# Side-chain replacements in an antibody Fv directed at a bacterial Mvd1 C-terminal domain-containing protein

The target was a bacterial Mvd1 C-terminal domain-containing protein, represented by this sequence: MNDAILIVNDKTKKTGSSTGHALMETNPYASARYHQAHQHVIQLHDVLTLGNMDRFIEIVEQEALTLHALMMASQPGYMLMEGGTLSIVNLIRQFRNDTKIPLCFTLDAGPNVHLLYPDAYKTEIVDLINRELLLFCTSNHFLDDGIGSGPAKVTNQE

The starting Fv, with each chain numbered sequentially, was: VH: EVQLVESGGGLVQPGGSLRLSCAASGFDIDNAVMHWVRQAPGKGLEWVAVVRAVGNPTNYADSVKGRFTISADTSKNTAYLQMNSLRAEDTAVYYCSRYKYEGDTKLYYWGQGTLVTVSS VL: DIQMTQSPSSLSASVGDRVTITCRASQDIDDLLAWYQQKPGKAPKLLIYSADKLASGVPSRFSGSRSGTDFTLTISSLQPEDFATYYCQQYYNGGGKWTFGQGTKVEIK

Co-folded model of the target and the binder:
Amino acid sequence: MNDAILIVNDKTKKTGSSTGHALMETNPYASARYHQAHQHVIQLHDVLTLGNMDRFIEIVEQEALTLHALMMASQPGYMLMEGGTLSIVNLIRQFRNDTKIPLCFTLDAGPNVHLLYPDAYKTEIVDLINRELLLFCTSNHFLDDGIGSGPAKVTNQE
Amino acid sequence: EVQLVESGGGLVQPGGSLRLSCAASGFDIDNAVMHWVRQAPGKGLEWVAVVRAVGNPTNYADSVKGRFTISADTSKNTAYLQMNSLRAEDTAVYYCSRYKYEGDTKLYYWGQGTLVTVSS
Amino acid sequence: DIQMTQSPSSLSASVGDRVTITCRASQDIDDLLAWYQQKPGKAPKLLIYSADKLASGVPSRFSGSRSGTDFTLTISSLQPEDFATYYCQQYYNGGGKWTFGQGTKVEIK
């Protein structure tokens, strides 16, 4: 499983853990979120054991989108996505639907997008990144972090 | 049948402007990445510009940046290259090209080209 | 930008010859390299994509290979229709920026 990082905005710092923690303390949905996260961890264990890529994608993308929805619903509300983030997410879903390649996105507390995909599709996904997705990013490169290959090499330094 | 047809080439004086068109048929450009590539007489291929039709992100070769503008109009299924401040070194055949991943084949479609001559 | 150094710039060959053309990338480009054939007055025609995958309808006498940043196009037995100019092209560079090699003209000996 590969992880590629698309930098939509390198000048906006990721929301720190103390800021995110403070926003969650006043969020009306915090209790439901903690329950959901716990259930998703349990479900992911079974999904990975059984190799259900469709369910894996569903859970991972729901976690990412829920994080951003909760930040928007906090007091004050917090908008972490940018136009480039939304464009990339929409293109990933269109590409997956058109090709059946199990490309998955995830988001942290920021505008940047992580792509998760099996090793078998690396050439196709690197092509998609360079041809289409980096058009929405601040740089002409992405950060590559392979899984299960010993010390991982990032294709470009941050 | 997938087809790209360039038009709008011709003779223009240095400092002039010209707009090239690339009409697509047999596919919708709204999910495609469109490129312009040029070839000066007797020379090799030089990439010029790219656009993703939906969202309209673009990129340009340094030699044309600030002078050329690539665009796409999904309602007309056509990509454009607006060329301003033309120079003699812009004289070339201009091709439009499309890349789209289609199953287990990758197909680059190319038009026939349109000649732009920049001369006094 | 990624530079593609293609060699030789021209070669002369006879029908039936084995022809090898090389292209070197200025940095790692994974397998994201294509080979094109171009005849006078025509648009380029894709031969090879992903370094070694044959495009649809291309004869099996054409093949591609990669060793690190060095890429090779091989024509195993040259045919009369293969006299043309050949270009390598990287499509790794982000933001859709393509780079072509300078071309190799294959001429009748």
């Amino acid at each position: 499983m590969n992880d590629a990082i698309l930098i939509v905005n390198d000048k906006t710092k990721k929301t720190g853990s103390s800021t995110g923690h403070a926003l969650m303390e006043t969020n009306p949905y915090a209790s439901a979120r903690y329950h959901q996260a716990h259930q998703h961890v349990i479900q992911l264990h079974d999904v990975l054991t059984l190799g259900n890529m469709d369910r894996f994608i569903e859970i991972v993308e729901q976690e990412a989108l829920t994080l951003h929805a909760l930040m928007m619903a906090s007091q004050p509300g917090y908008m972490l996505m940018e136009g480039g983030t939304l464009s990339i997410v929409n293109l990933i879903r269109q590409f997956r639907n058109d090709t059946k390649i199990p490309l998955c996105f995830t988001l942290d507390a920021g505008p940047n997008v992580h792509l998760l995909y099996p090793d078998a599709y690396k050439t196709e996904i690197v092509d998609l990144i360079n041809r289409e997705l980096l058009l929405f990013c601040t740089s002409n490169h992405f950060l590559d972090d392979g899984i299960g290959s010993g010390p991982a090499k990032v294709t470009n330094q941050e | 049948e997938v087809q790209l047809v360039e038009s709008g080439g011709g003779l223009v004086q240095p400092g002039g402007s010209l707009r090239l068109s690339c009409a697509a048929s047999g596919f919708d450009i709204d999910n495609a990445v469109m490129h312009w590539v040029r070839q000066a007489p007797g020379k090799g291929l030089e990439w010029v510009a790219v656009v993703r039709a939906v969202g309209n992100p673009t990129n340009y070769a340094d030699s044309v940046k600030g002078r050329f503008t690539i665009s796409a109009d999904t309602s007309k299924n056509t990509a454009y290259l607006q060329m301003n401040s033309l120079r003699a070194e812009d004289t070339a055949v201009y091709y439009c090209s499309r890349y789209k991943y289609e199953g287990d084949t990758k197909l680059y479609y190319w038009g026939q080209g349109t000649l732009v001559t920049v001369s006094s | 930008d990624i530079q593609m150094t293609q060699s030789p710039s021209s070669l002369s060959a006879s029908v039936g010859d084995r022809v090898t053309i090389t292209c070197r990338a200025s940095q790692d480009i994974d397998d994201l390299l294509a080979w094109y054939q171009q005849k006078p007055g025509k648009a380029p025609k894709l031969l090879i994509y992903s370094a070694d995958k044959l495009a649809s309808g291309v004869p099996s006498r054409f093949s591609g290979s990669r060793s690190g940043t060095d890429f090779t196009l091989t024509i195993s037995s040259l045919q009369p229709e293969d006299f043309a100019t050949y270009y390598c092209q990287q499509y790794y560079n982000g933001g859709g920026k393509w780079t072509f090699g300078q071309g190799t003209k294959v001429e009748i000996k």

All structures and binding outcomes described here were computed, not measured.

## Heavy-chain Y99F

The first replacement removed the hydroxyl of heavy-chain Tyr99, a CDR-H3 residue that hydrogen-bonded to target Asp127 and lay against Asp127 and Arg131. The calculation strongly disfavored the variant, and the starting design was kept. No reliable binding arrangement emerged. Because phenylalanine retains the ring, the hydroxyl probably mattered beside these charged residues.

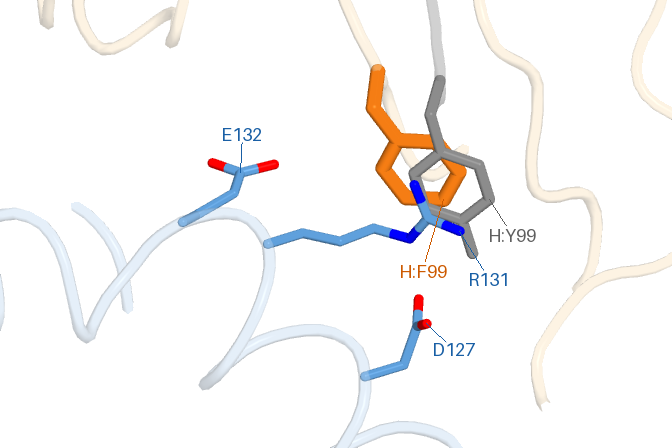
Heavy-chain Y99F near target Asp127, Arg131 and Glu132, with the old side chain gray, the new one orange and target residues blue. Only one of the repeated predictions is pictured each time, with dashes for its possible hydrogen bonds; a bond that most other predictions lack is treated as absent in the text.

## Light-chain N93G

Light-chain Asn93 in CDR-L3, which only grazed target Asn130, became glycine. Predicted stability was essentially unchanged, so the replacement was not retained. The Gly93 backbone hydrogen-bonded to Asn130, while light-chain Tyr92 and Gly95 lost their backbone bonds to it. These and other shifts apparently balanced out.

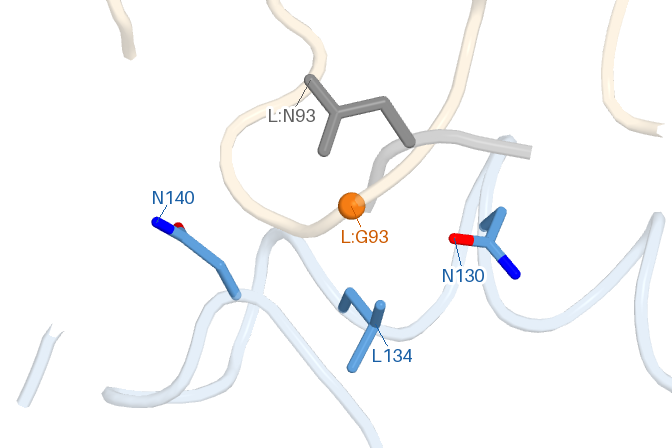
Light-chain N93G beside target Asn130, Leu134 and Asn140.

## Light-chain Y92W/G96Q

This variant enlarged light-chain Tyr92 and Gly96. Both had bonded to target Asn130 through their backbones, and Tyr92 also touched target Val126. The pair was predicted to destabilize the complex greatly and was discarded. The Fv could not be placed with confidence. Glutamine may have restricted a loop shape that glycine allowed, although the bulkier tryptophan could also have been responsible.

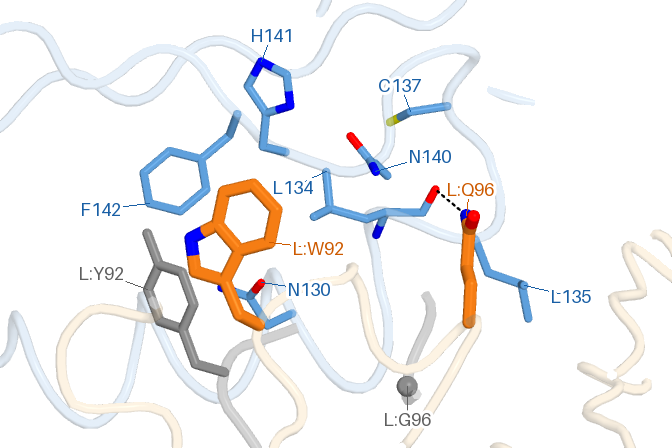
Light-chain Y92W/G96Q with target residues including Asn130, Leu134 and His141.

## Heavy-chain Y101M with light-chain Y91R

Methionine replaced heavy-chain Tyr101, which rested on target Thr99, Ile101 and Glu124, and arginine replaced light-chain Tyr91, which contacted target Asp127. The calculation disfavored the combination, leaving the starting design in place. With no dependable model of the new contacts, the loss of aromatic packing was only a possible explanation.

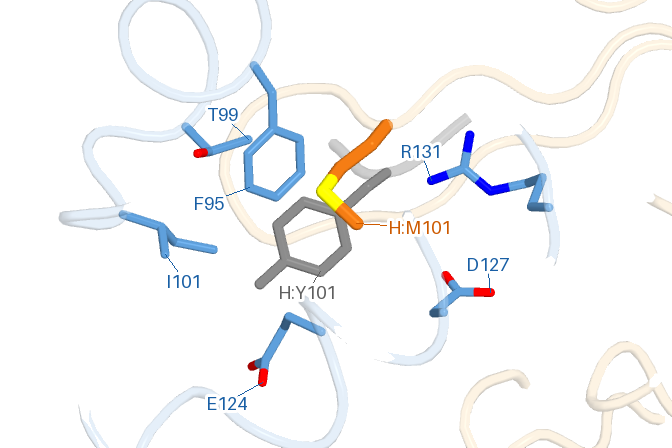
Heavy-chain Y101M among target Phe95, Thr99, Ile101 and Glu124.

## Heavy-chain Y101W with light-chain S50G/G96N

Heavy-chain Tyr101, on the same patch, next became tryptophan. Light-chain Ser50, in marginal contact with target Thr123, became glycine, and light-chain Gly96, bonded to the target Asn130 backbone, became asparagine. A large destabilization was predicted, and the variant was dropped. Its binding geometry was uncertain. Both variants lacking Gly96 had fared badly, but neither isolated that position.

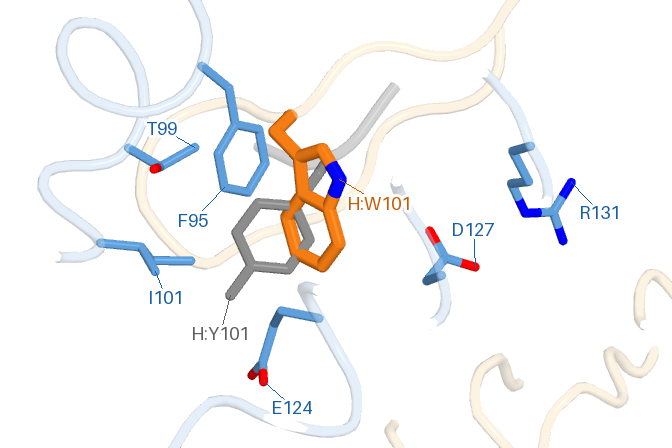
Heavy-chain Y101W near target Phe95, Thr99, Ile101 and Glu124.

## Heavy-chain R52M/V54I with light-chain K53R

In CDR-H2, methionine replaced heavy-chain Arg52, which formed a salt bridge with target Glu132, and isoleucine replaced Val54, which brushed target Phe136. Light-chain Lys53, with no consistent target contact, became arginine. Together the replacements were predicted to stabilize the complex, and this variant became the best design so far.

Heavy-chain Met52 settled against target Leu91, Leu135 and Phe136, and Ile54 reached target Ser87 and Leu91. Light-chain Arg53 lay against target Thr123 and formed a salt bridge with Glu124. The gain plausibly came from covering a hydrophobic helical surface with nonpolar side chains while adding a charge pair elsewhere, though the contributions could not be separated. Heavy-chain Tyr99 lost its hydrogen bond to target Asp127, so that bond was apparently dispensable in this setting.

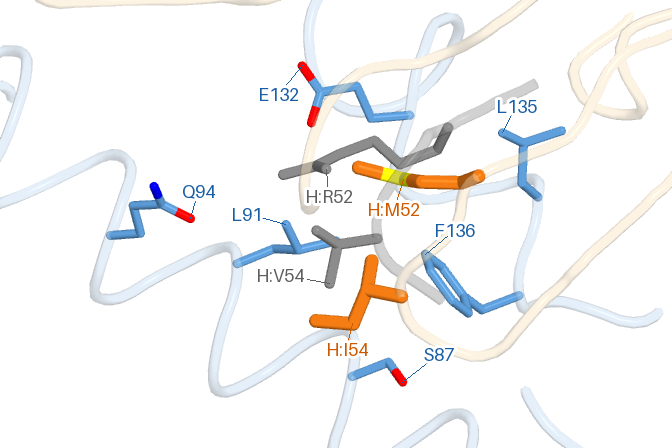
Heavy-chain R52M/V54I facing target Ser87, Leu91, Glu132, Leu135 and Phe136.

## Heavy-chain V50W with light-chain Y91D

Heavy-chain Val50, which touched target Leu135, became tryptophan. Light-chain Tyr91, now hydrogen-bonded to target Asp127 and lying against both it and Arg131, became aspartate. The variant was heavily disfavored by the calculation and set aside. No credible complex was obtained. Tryptophan may have crowded a space suited to valine, or the new carboxylate may have repelled Asp127.

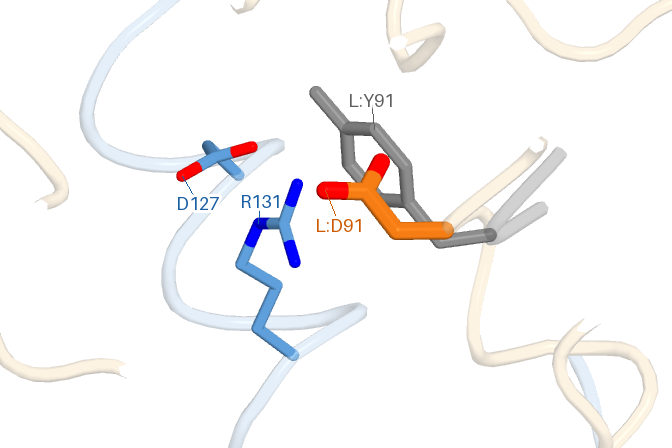
Light-chain Y91D, overlaid on the earlier design's pose, beside target Asp127 and Arg131.

## Heavy-chain P57Y with light-chain Y91R

Tyrosine replaced heavy-chain Pro57, which sat on target Leu135 and Phe136, while arginine again replaced light-chain Tyr91 beside target Asp127 and Arg131. The pair was predicted to destabilize the complex severely and was not adopted. Its contacts could not be assigned. Neighbors of opposite charge might make either charge awkward at light-chain position 91, but losing proline could also have loosened CDR-H2.

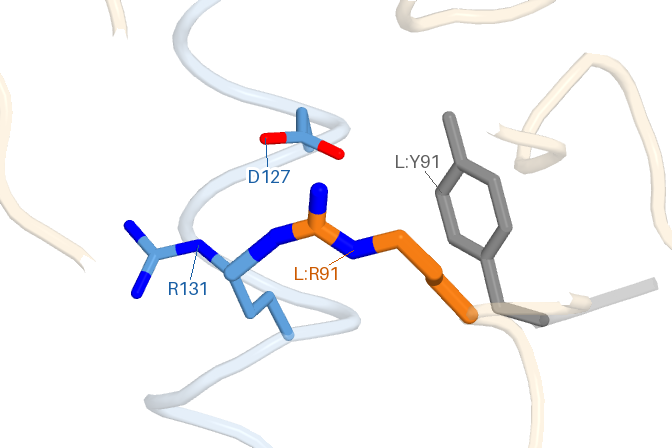
Light-chain Y91R next to target Asp127 and Arg131.

## Heavy-chain N31T

Heavy-chain Asn31 in CDR-H1, which contacted target Leu91 and Gln94 and hydrogen-bonded to the latter, became threonine. The calculation favored this replacement, making the variant the best design so far. Thr31 preserved those interactions, while heavy-chain Lys100 gained a hydrogen bond to target Gln94 and light-chain Tyr92 lost contact with target His141. Threonine probably suited this mixed surface by offering a methyl group to the leucine and a hydroxyl to the glutamine.

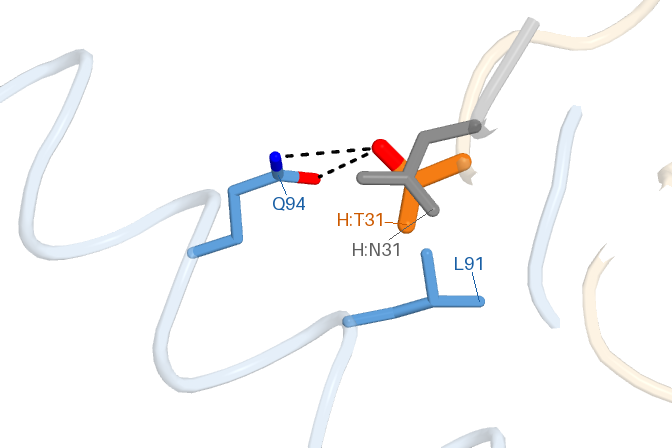
Heavy-chain N31T beside target Leu91 and Gln94.

## Heavy-chain T31P/Y99F with light-chain Y92G

This variant altered heavy-chain Thr31 at target Leu91 and Gln94, heavy-chain Tyr99 at target Arg131 and Glu132, and light-chain Tyr92, by then against target Thr155 and Gln157. It was strongly disfavored by the calculation, and the N31T design was kept. No trustworthy arrangement was found. Each replacement removed a hydroxyl, and proline and glycine also change backbone flexibility, so several causes were possible.

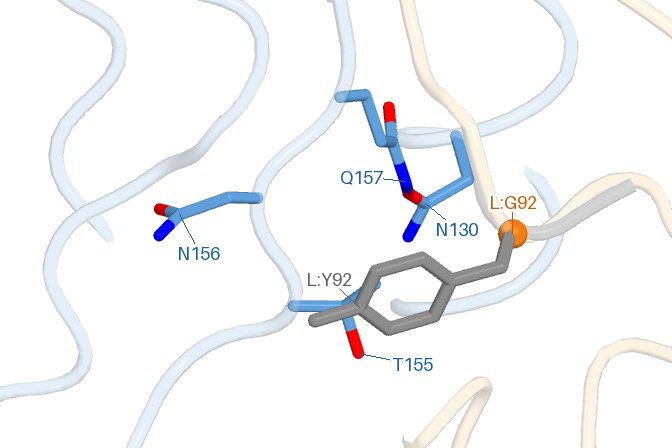
Light-chain Y92G near target Asn130, Thr155, Asn156 and Gln157.

## Heavy-chain Y101L with light-chain R53M

Leucine replaced heavy-chain Tyr101, now resting on target Phe95 and Thr99. Methionine replaced light-chain Arg53, which touched target Thr123 and paired with Glu124. The predicted destabilization was large, and neither replacement was carried forward. Leu101 kept the tyrosine's packing partners, whereas Met53 made no lasting contact and heavy-chain Lys100 lost its bond to target Gln94. The missing salt bridge was a likely contributor, although a cost from the smaller leucine could not be excluded.

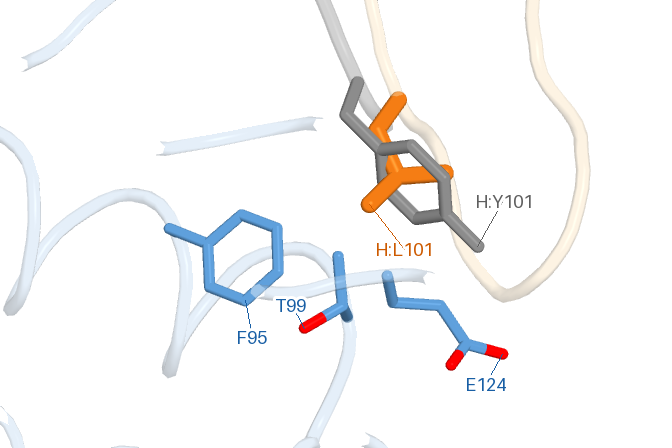
Heavy-chain Y101L with target Phe95, Thr99 and Glu124.

## Light-chain Y92K

Light-chain Tyr92, lying against target Thr155 and Gln157, was changed to lysine. This was predicted to destabilize the complex, so tyrosine stayed. Lys92 only skimmed target Asn130 and Asn140. The heavy chain gained contacts with target Asp98 and Leu128, but its Thr31 packing and Lys100 bond at target Gln94 disappeared. A flexible, charged side chain seemed a poor substitute for the broad ring.

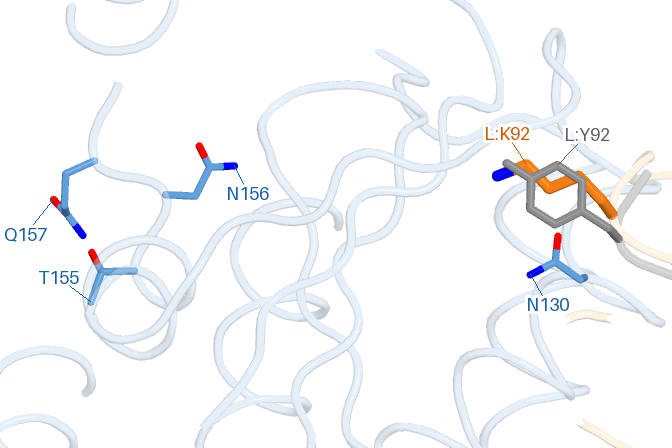
Light-chain Y92K near target Asn130, Thr155, Asn156 and Gln157.

## Heavy-chain Y101N with light-chain Y92F/G94D

Heavy-chain Tyr101, on target Phe95 and Thr99, became asparagine, and light-chain Tyr92, on target Thr155 and Gln157, became phenylalanine. Aspartate replaced light-chain Gly94, which lightly touched target Asn130, Leu134 and Asn140. The calculation disfavored the variant, leaving the best design so far unchanged. Asn101 retained only Phe95, while Phe92 and Asp94 made glancing contacts. New interactions of light-chain Asn93 with target Asn130 and Leu134 apparently did not offset the reduced packing.

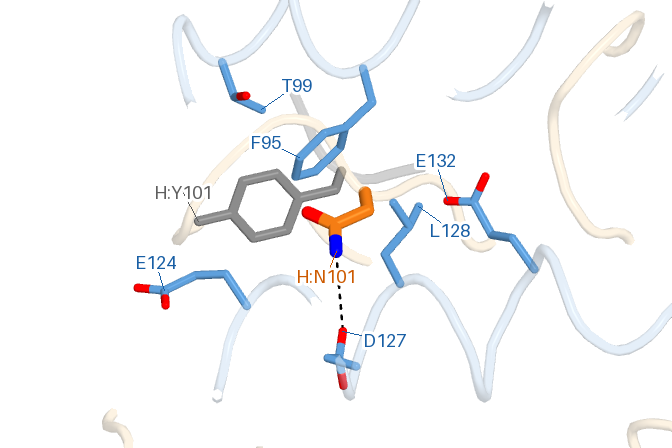
Heavy-chain Y101N among target Phe95, Thr99, Glu124 and Leu128.

## Heavy-chain Y99P

Proline replaced heavy-chain Tyr99, which lay against target Arg131 and Glu132. The replacement was predicted to destabilize the complex greatly and was rejected. The binding mode was unresolved, but proline removes both the phenolic side chain and a backbone hydrogen-bond donor, and it may have distorted CDR-H3.

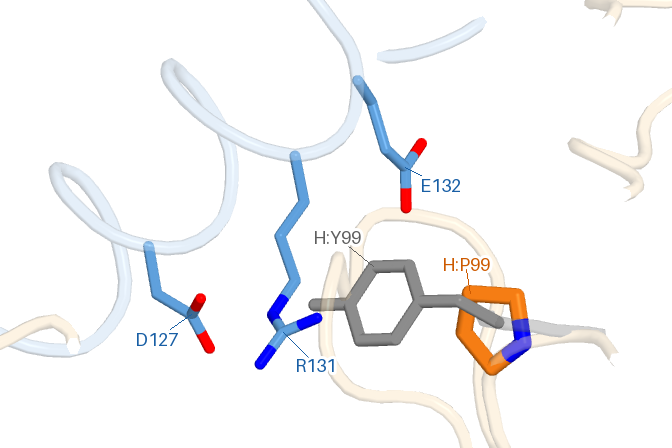
Heavy-chain Y99P, overlaid on the earlier design's pose, near target Asp127, Arg131 and Glu132.

## Light-chain D28S/D31F

In CDR-L1, serine replaced light-chain Asp28, which grazed target Lys153, and phenylalanine replaced light-chain Asp31, which had no persistent partner. The pair was favored by the calculation and retained. Phe31 lay against target Thr123 and Val126, while Ser28 made no stable contact. Light-chain Tyr92 gained packing and a hydrogen bond with target His141, heavy-chain Tyr101 exchanged target Thr99 for Leu128, and heavy-chain Lys100 lost its bond to target Gln94. Burial of nonpolar surface by Phe31 was a plausible reason for the gain, though neither replacement was tested alone.

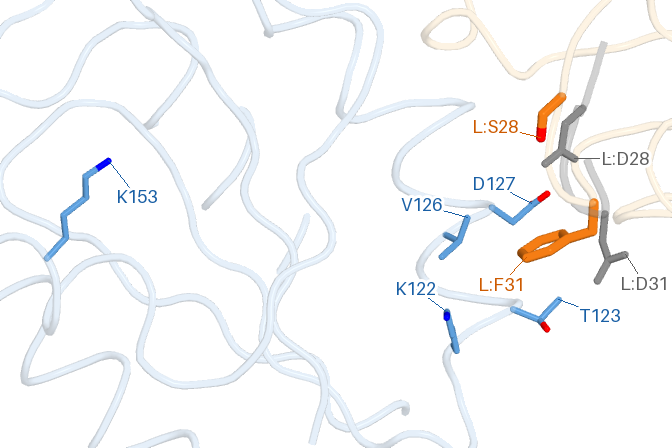
Light-chain D28S/D31F with target residues including Thr123, Val126 and Lys153.

## Heavy-chain N31T/R52M/V54I with light-chain D28S/D31F/K53R

The best design overall combined these six replacements. The calculation strongly favored it over the starting Fv, and its interface was predicted with moderate confidence.

Its sequence was: VH: EVQLVESGGGLVQPGGSLRLSCAASGFDIDTAVMHWVRQAPGKGLEWVAVVMAIGNPTNYADSVKGRFTISADTSKNTAYLQMNSLRAEDTAVYYCSRYKYEGDTKLYYWGQGTLVTVSS VL: DIQMTQSPSSLSASVGDRVTITCRASQSIDFLLAWYQQKPGKAPKLLIYSADRLASGVPSRFSGSRSGTDFTLTISSLQPEDFATYYCQQYYNGGGKWTFGQGTKVEIK

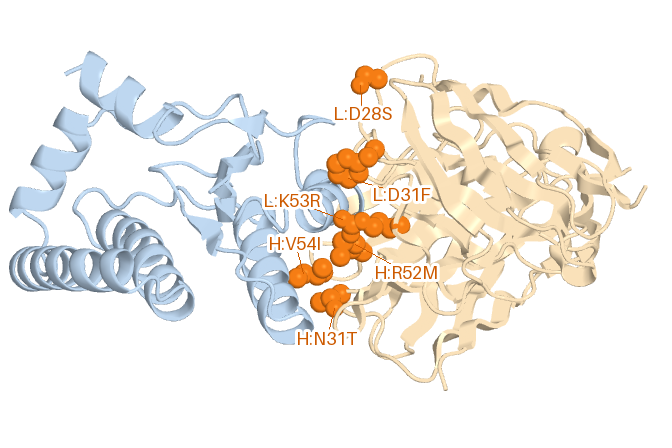
The final complex, with the target pale blue, the binder pale orange and side chains that differ from the start as orange spheres.

The predictions favored nonpolar side chains over the target's hydrophobic helical patches. Heavy-chain Val50, Met52, Ile54 and Pro57 covered the surface around target Leu91, Leu135 and Phe136, with the small, polar heavy-chain Thr31 at its Gln94 edge. Heavy-chain Tyr101 covered target Phe95 and Leu128, and light-chain Phe31 and Leu32 met target Val126.

At the polar sites, the favored design paired light-chain Arg53 with target Glu124 and heavy-chain Lys106 with target Asp127. It set neutral tyrosines at heavy-chain positions 99 and 108 and light-chain position 91 against the target's Asp127 and Arg131 region. Light-chain Tyr92 engaged target His141, and the light-chain Gly95 backbone bonded to target Asn130.

The predictions argued most directly against phenylalanine or proline at heavy-chain position 99 and lysine at light-chain position 92. On the weaker evidence of combined replacements, they also favored avoiding a charge at light-chain position 91, bulk at heavy-chain position 50, and the loss of heavy-chain Pro57 or Tyr101 or of light-chain Arg53 or Gly96.